# Changing a nanobody against ferrous iron transport protein A

The target is ferrous iron transport protein A from Rhodococcus sp. D2-41, and the binder is a nanobody of 125 residues.

Target sequence: MNLPRRRGGTGLAAAQVGVLVRLGAVEVDGTERLRLAEFGLRPGAVVTVLSHTAGGGRLVGFGANRIVLDRRTAGRLTVEGVA

Starting nanobody: QVQLVETGGGLVQTGGSLRLSCKASGRGFSIYAMGWFRQAPGKERDFVAKISGGDGSTTYADSVKGRFTISRDNASNMVYLLMNNLKPEDTAVYYCAAILIYGDVPFEASIMAYWGQGTQVTVSS

Modelled complex:
């Protein structure tokens, strides 16, 4: 399955490794949203899933930064294709 | 980038104590998950202890529970490992490590983004 553009409902957890995607809605509560935004994970950010971690998490890169998200959190970050 | 520098290693007798320190440079230290790993000669880096960013919750390897305590001081960008009742099998190079983690993620050497250079701990019989 090619994923050149947006995928709804499955979020960043379903993004193909190595493919640039753009974050859309961050579907977590307001406190979690603010914390993710402090990391730079806000709507409009361009990110890449670099690998899957043990336990189903995702190592996510954006610029020089890296963060590991568990599968549940990654699923709540909606994504769109990069135009 | 984050740089990590460990200090406090040394030679100690069985039953003794040491406190390791890890100084982190860079902004946002308080949101990083921090931890200690150790590597004995000829072995892989093994998990020792983790302290979460945010709420400061801690997790320990079974082999060190009750003897080791991890703590952090966000004002000074320090992570500590207090090691009590040391045993010869605790002899290793101890590494401080960091990664940004959000959610329930196993703390493993393979996912760490930053490592210190290590500090030698030697526990004599």
């Amino acid at each position: 399955m090619n994923l050149p553009r947006r995928r709804g409902g499955t979020g960043l957890a379903a993004a193909q490794v190595g493919v640039l995607v753009r974050l859309g809605a961050v579907e977590v509560d307001g406190t979690e949203r603010l914390r993710l935004a402090e990391f730079g994970l806000r709507p409009g950010a361009v990110v890449t899933v670099l690998s899957h971690t043990a336990g189903g998490g995702r190592l996510v890169g954006f610029g020089a930064n890296r963060i590991v998200l568990d599968r549940r959190t990654a699923g709540r970050l909606t994504v769109e294709g990069v135009a | 980038q984050v740089q990590l520098v460990e200090t406090g290693g040394g030679l100690v007798q069985t039953g003794g104590s040491l406190r390791l320190s890890c100084k982190a440079s860079g902004r946002g230290f308080s949101i990083y998950a921090m931890g200690w790993f150790r590597q004995a000669p000829g072995k892989e880096r093994d998990f020792v202890a983790k302290i979460s960013g945010g709420d400061g919750s801690t997790t320990y390897a079974d082999s060190v529970k009750g003897r080791f305590t991890i703590s952090r001081d966000n004002a000074s960008n320090m992570v500590y490992l207090l090691m009590n009742n040391l045993k010869p099998e605790d002899t290793a190079v101890y590494y401080c490590a960091a990664i940004l983690i959000y959610g329930d993620v196993p703390f493993e050497a393979s996912i760490m983004a930053y490592w210190g250079q290590g500090t030698q701990v030697t526990v004599s019989s």

The site on the target combines helical residues (Glu32, Arg35, Leu36, Glu38, Phe39, Thr73), a strand running from Asn65 to Leu69, the loop residue Asp70 and a patch around Thr53 and Ala54. The nanobody meets it mainly through CDR3, pairing backbone to backbone with the target's Val68 and Asp70. Numbering is sequential along each chain and follows no antibody scheme.

All structures and binding effects here are computed, and none has been checked by experiment. Each candidate makes one change to the current lead, which is initially the starting nanobody.

Candidate 1. D104N, in CDR3, leaves predicted binding about the same. Both Asp104 and Asn104 hydrogen-bond to the target's Asp70 through their backbone, which may be why removing the charge matters little. The binder's Ile111 loses its packing on the target's Thr53, and the change is not kept.

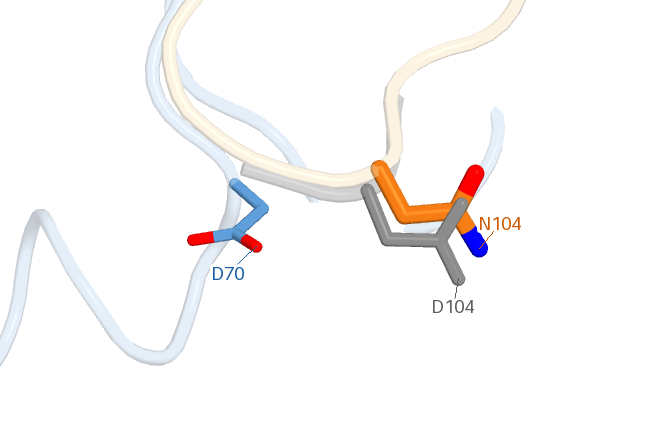
D104N beside the target's Asp70, with the old side chain in gray, the new one in orange and target residues in blue. In every panel, a dashed line is a polar contact in that particular model; the description keeps to bonds found in a majority of the models.

Candidate 2. With I31Y, in CDR1, the modelled interaction is essentially unchanged. Ile31 rests on the target's Phe39. Tyrosine also packs on Arg35 and Glu38, hydrogen-bonds to Glu38 and reaches Arg35 with a backbone hydrogen bond. These extra contacts bring no clear gain, so Ile31 stays.

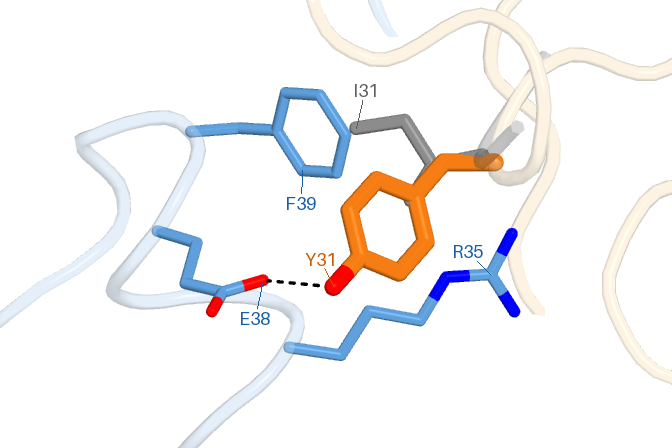
I31Y with the target's Arg35, Glu38 and Phe39.

Candidate 3. D104M has no appreciable effect on predicted binding. Methionine is uncharged and largely hydrophobic, yet it makes the same backbone hydrogen bond to the target's Asp70 as aspartate does. The side chain seems incidental here, and the current lead stands.

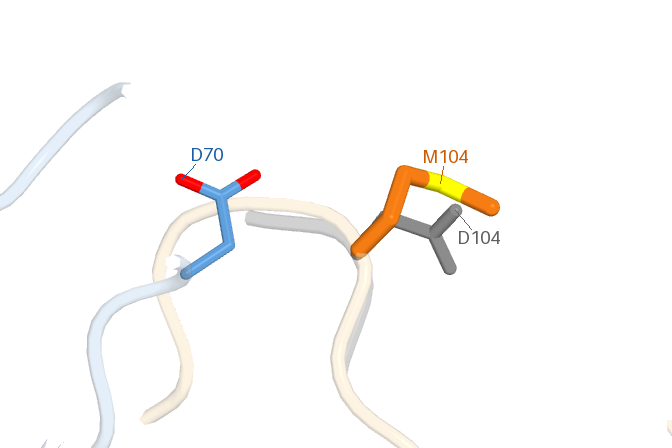
D104M next to the target's Asp70.

Candidate 4. Y102R, in CDR3, is predicted to weaken binding greatly. Tyr102 packs on the target's Glu32, Leu36 and Thr73, hydrogen-bonds to Glu32 and pairs its backbone with Val68 and Asp70. Arginine yields no reliable bound structure, so its contacts are unknown. A positive charge may be poorly suited to this partly hydrophobic spot near the target's Arg35. The change is dropped.

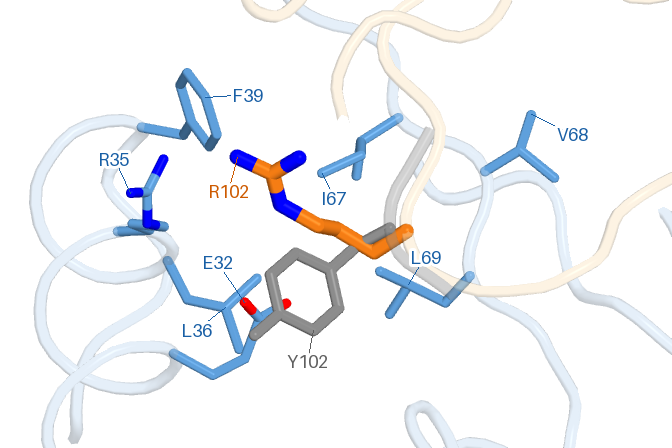
Y102R among the target's Glu32, Arg35, Leu36, Phe39, Ile67, Val68 and Leu69.

Candidate 5. The modelled interaction gets weaker with G103D, in CDR3. Gly103 only grazes the target's Asp70 and Thr73, and the aspartate variant cannot be placed on the target with confidence. Repulsion from Asp70 is possible, as is a need for glycine's small size and flexible backbone. Glycine stays.

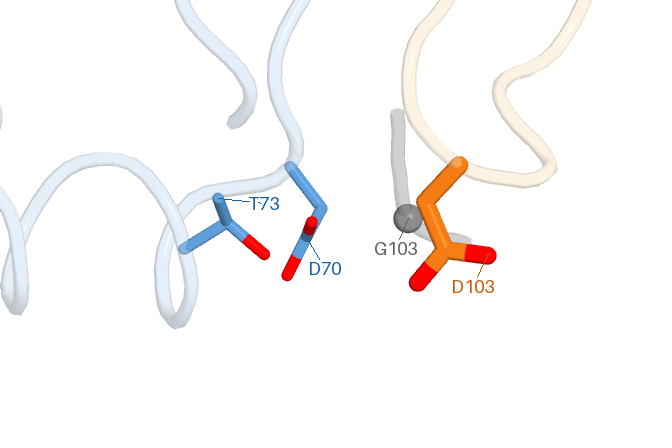
G103D near the target's Asp70 and Thr73.

Candidate 6. I99N, also in CDR3, is predicted to weaken binding. Ile99 packs against the target's Val68, whereas asparagine merely brushes Leu59, Arg66 and Val68. A polar amide is probably a poor substitute for a branched hydrocarbon beside valine, and the change is set aside.

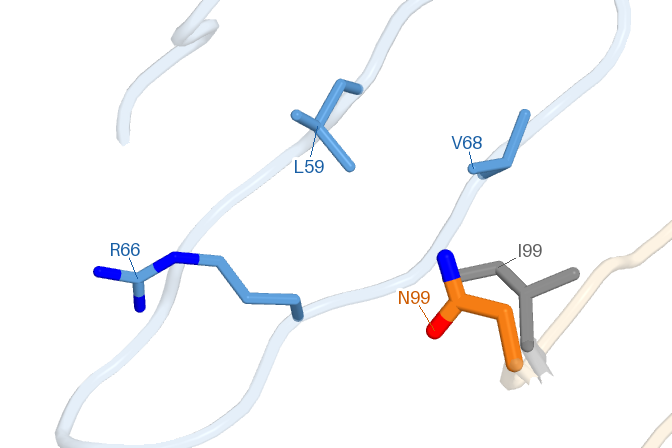
I99N with the target's Leu59, Arg66 and Val68.

Candidate 7. With A113Q, near the end of CDR3, the modelled interaction gets stronger. Ala113 has no lasting contact with the target. Glutamine hydrogen-bonds to the backbone of the target's Ala64 and Arg66 and packs on Arg66, so its reach and its amide likely supply an extra anchor. Elsewhere, the binder's Glu108 gains packing on the target's Ala54, while Ile99 loses its packing on Val68. This candidate becomes the current lead.

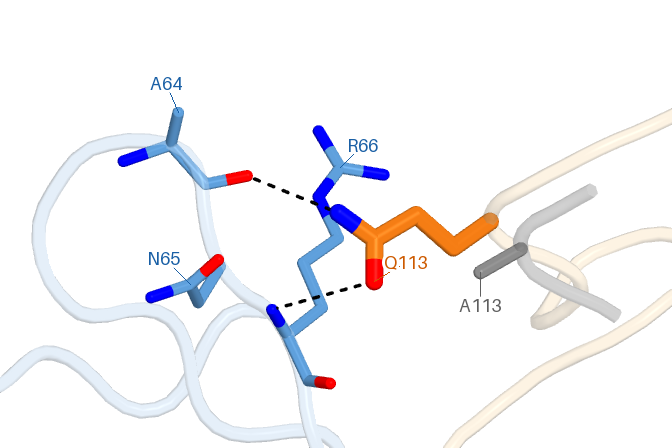
A113Q beside the target's Ala64, Asn65 and Arg66.

Candidate 8. G103F makes the modelled interaction much weaker. Glycine lies lightly against the target's Asp70, and with phenylalanine no trustworthy pose emerges. Since a neutral ring also does harm, charge cannot be the whole problem at this position. The change is discarded.

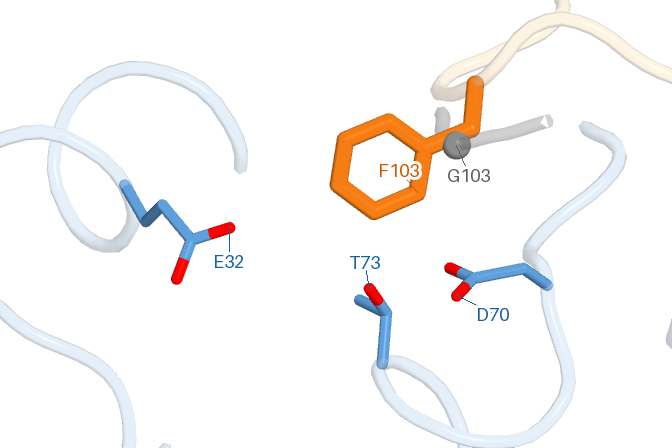
G103F with the target's Glu32, Asp70 and Thr73.

Candidate 9. G103L is predicted to weaken binding sharply. Leucine packs on the target's Asp70, which glycine hardly reaches. However, the binder's Tyr102 loses its backbone bond with Asp70, along with its hydrogen bond and packing with Glu32. The added side chain appears to dislodge its neighbor, so the current lead keeps Gly103.

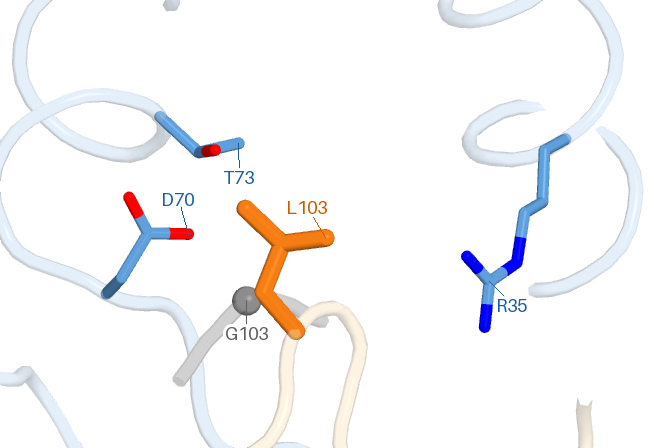
G103L with the target's Arg35, Asp70 and Thr73.

Candidate 10. Predicted binding holds about level with I31N. Asparagine packs on the target's Phe39 as isoleucine does, although the binder's Gln113 loses its hydrogen bond to the backbone of the target's Arg66. This CDR1 position seems to accept polar and hydrophobic residues alike. The change is not carried forward.

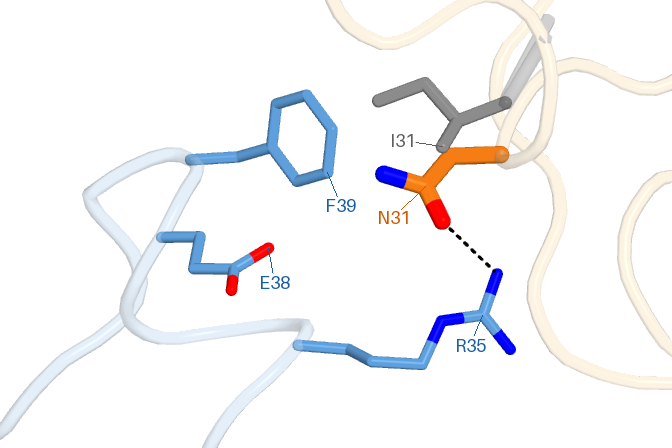
I31N near the target's Arg35, Glu38 and Phe39.

Candidate 11. G103H weakens the modelled interaction. Unlike glycine, histidine packs on the target's Asp70 and hydrogen-bonds to both Asp70 and Thr73. But the binder's Tyr102 again loses its backbone bond with Asp70, and Ile111 comes off the target's Thr53 and Val68. Those losses apparently outweigh the new bonds, and glycine remains.

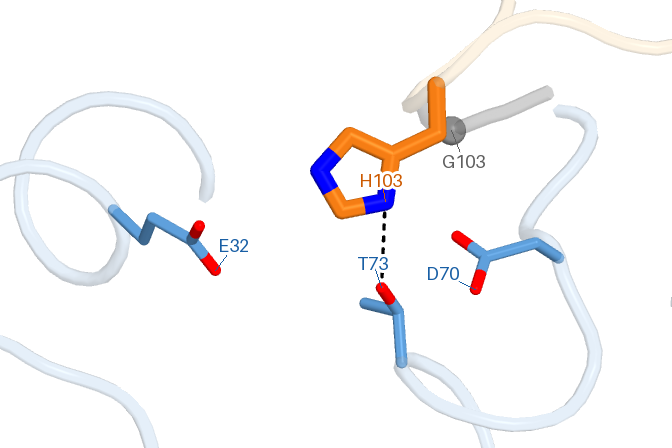
G103H with the target's Glu32, Asp70 and Thr73.

Candidate 12. D104E makes little difference to predicted binding. In this comparison both aspartate and the longer glutamate have only marginal contact with the target's Asp70, and the binder's Ile111 loses its packing on the target's Thr53. Position 104 again looks indifferent to its side chain, so the current lead is retained.

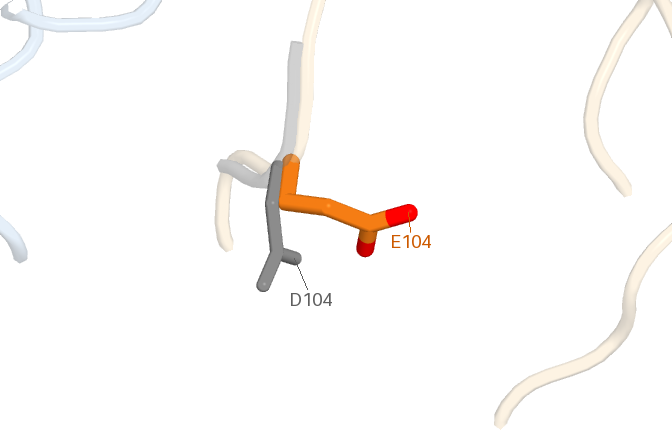
D104E, with no target residue close enough to be drawn.

Candidate 13. Y102I is predicted to strengthen binding. Isoleucine gives up tyrosine's hydrogen bond to the target's Glu32 and its packing on Leu36 and Phe39. It keeps contact with Glu32, Arg35 and Thr73, adds Ile67 and Leu69, and preserves the backbone pairing with Val68 and Asp70. A compact hydrophobic group may sit better between helix and strand. The binder's Ile31 also gains a backbone hydrogen bond to the target's Arg35, and Ile99 packs on Val68 again. Y102I joins A113Q in the current lead.

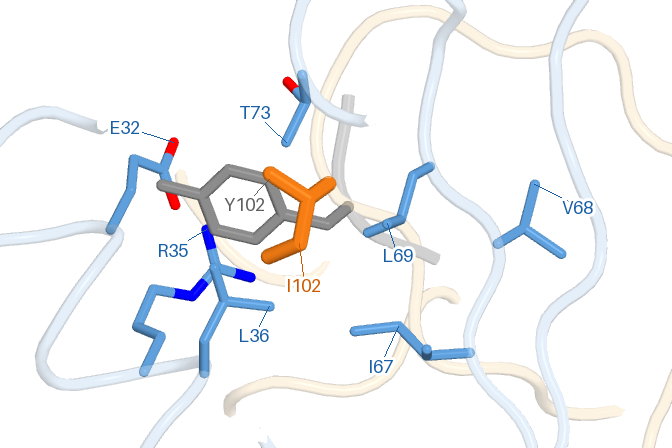
Y102I among the target's Glu32, Arg35, Leu36, Ile67, Val68, Leu69 and Thr73.

Candidate 14. With Y32S, in CDR1, the modelled interaction gets weaker. The binder's Tyr32 just skims the target's Phe39, and serine makes no consistent contact. So small a difference hardly explains the result, though the ring might support the nanobody's own loops. Tyrosine is kept.

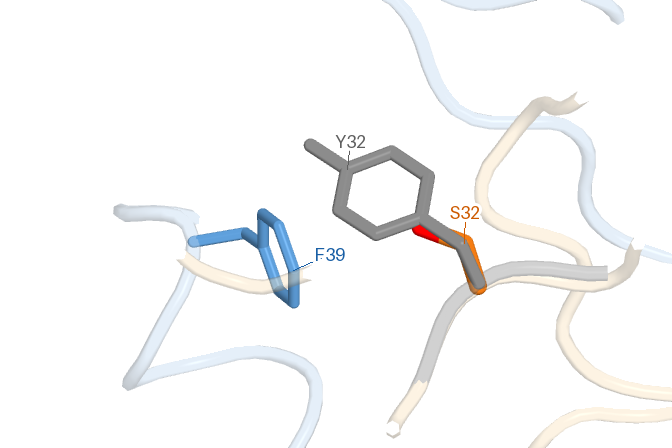
Y32S near the target's Phe39.

Candidate 15. G103R is predicted to weaken binding by a wide margin. Where glycine scarcely meets the target, arginine forms salt bridges with Glu32 and Asp70, packs on Asp70 and hydrogen-bonds to Thr73. The binder's Ile111 also gains packing on the target's Leu59. Yet Ile102 and Asp104 both lose their backbone bonds to Asp70, and Ile102 leaves Thr73. Even complementary charge seems unable to pay for disturbing the loop, and the change is dropped.

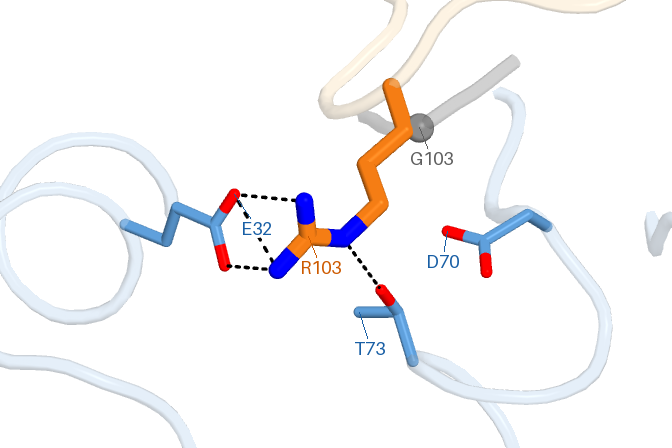
G103R with the target's Glu32, Asp70 and Thr73.

Candidate 16. I101W, in CDR3, makes the modelled interaction stronger. Ile101 has only glancing contact with the target's Arg35 and Val68. Tryptophan packs on Val68, and its backbone hydrogen-bonds to Arg35. The broad ring plausibly covers the valine better, enough to offset the loss of the binder's Ile31 bond to Arg35 and of Glu108's hydrogen bond and packing with the target's Ala54. The current lead takes up this change.

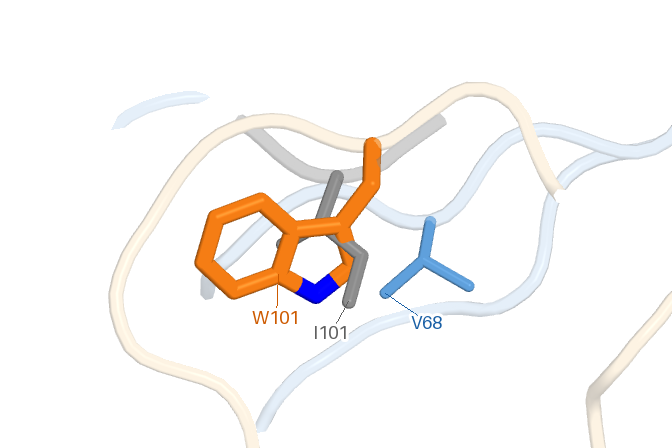
I101W against the target's Val68.

Candidate 17. I102H leaves the modelled interaction about as strong as before. Histidine keeps the backbone pairing and the packing on the target's Leu36, Phe39 and Thr73. It trades isoleucine's packing on Arg35 and Leu69 for packing on Glu32 and hydrogen bonds to Glu32 and Arg35. The exchange appears even, and Ile102 stays.

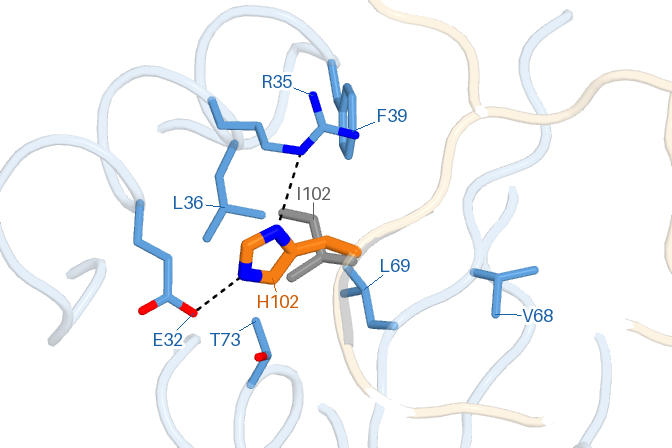
I102H among the target's Glu32, Arg35, Leu36, Phe39, Val68, Leu69 and Thr73.

The best design overall carries A113Q, Y102I and I101W. It is predicted to bind much more strongly than the starting nanobody, and its interface is modelled with confidence.

Final nanobody: QVQLVETGGGLVQTGGSLRLSCKASGRGFSIYAMGWFRQAPGKERDFVAKISGGDGSTTYADSVKGRFTISRDNASNMVYLLMNNLKPEDTAVYYCAAILWIGDVPFEASIMQYWGQGTQVTVSS

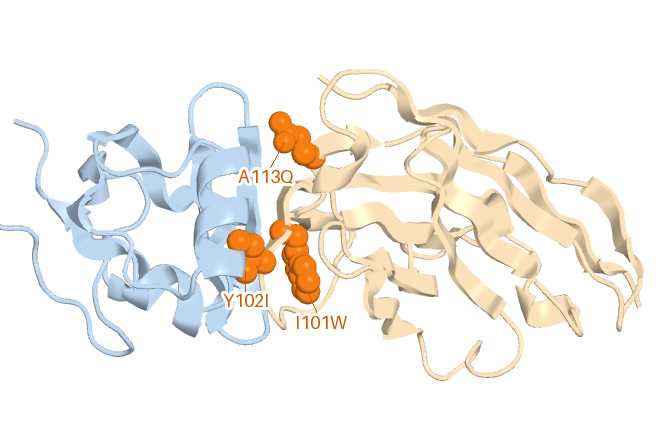
The whole final complex, with the target in pale blue, the binder in pale orange and the side chains that differ from the start as orange spheres.

For this target, the predictions favor a CDR3 that preserves backbone pairing from binder positions 100 and 102 to the target's Val68 and Asp70. Hydrophobic side chains surround that pairing: the binder's Ile99, Trp101, Val105 and Ile111 cover the target's Val68, while Leu100 lies on Phe39 and Ile67. Position 102 does well with isoleucine or histidine, and glutamine at 113 adds hydrogen bonds to the target's backbone at Ala64 and Arg66. Binder positions 31 and 104 tolerate varied side chains without a clear gain.

The predictions disfavor arginine at binder position 102, asparagine at 99 and serine at 32. Above all, they favor keeping Gly103: every replacement tried weakens the modelled interaction, even those that make attractive contacts of their own.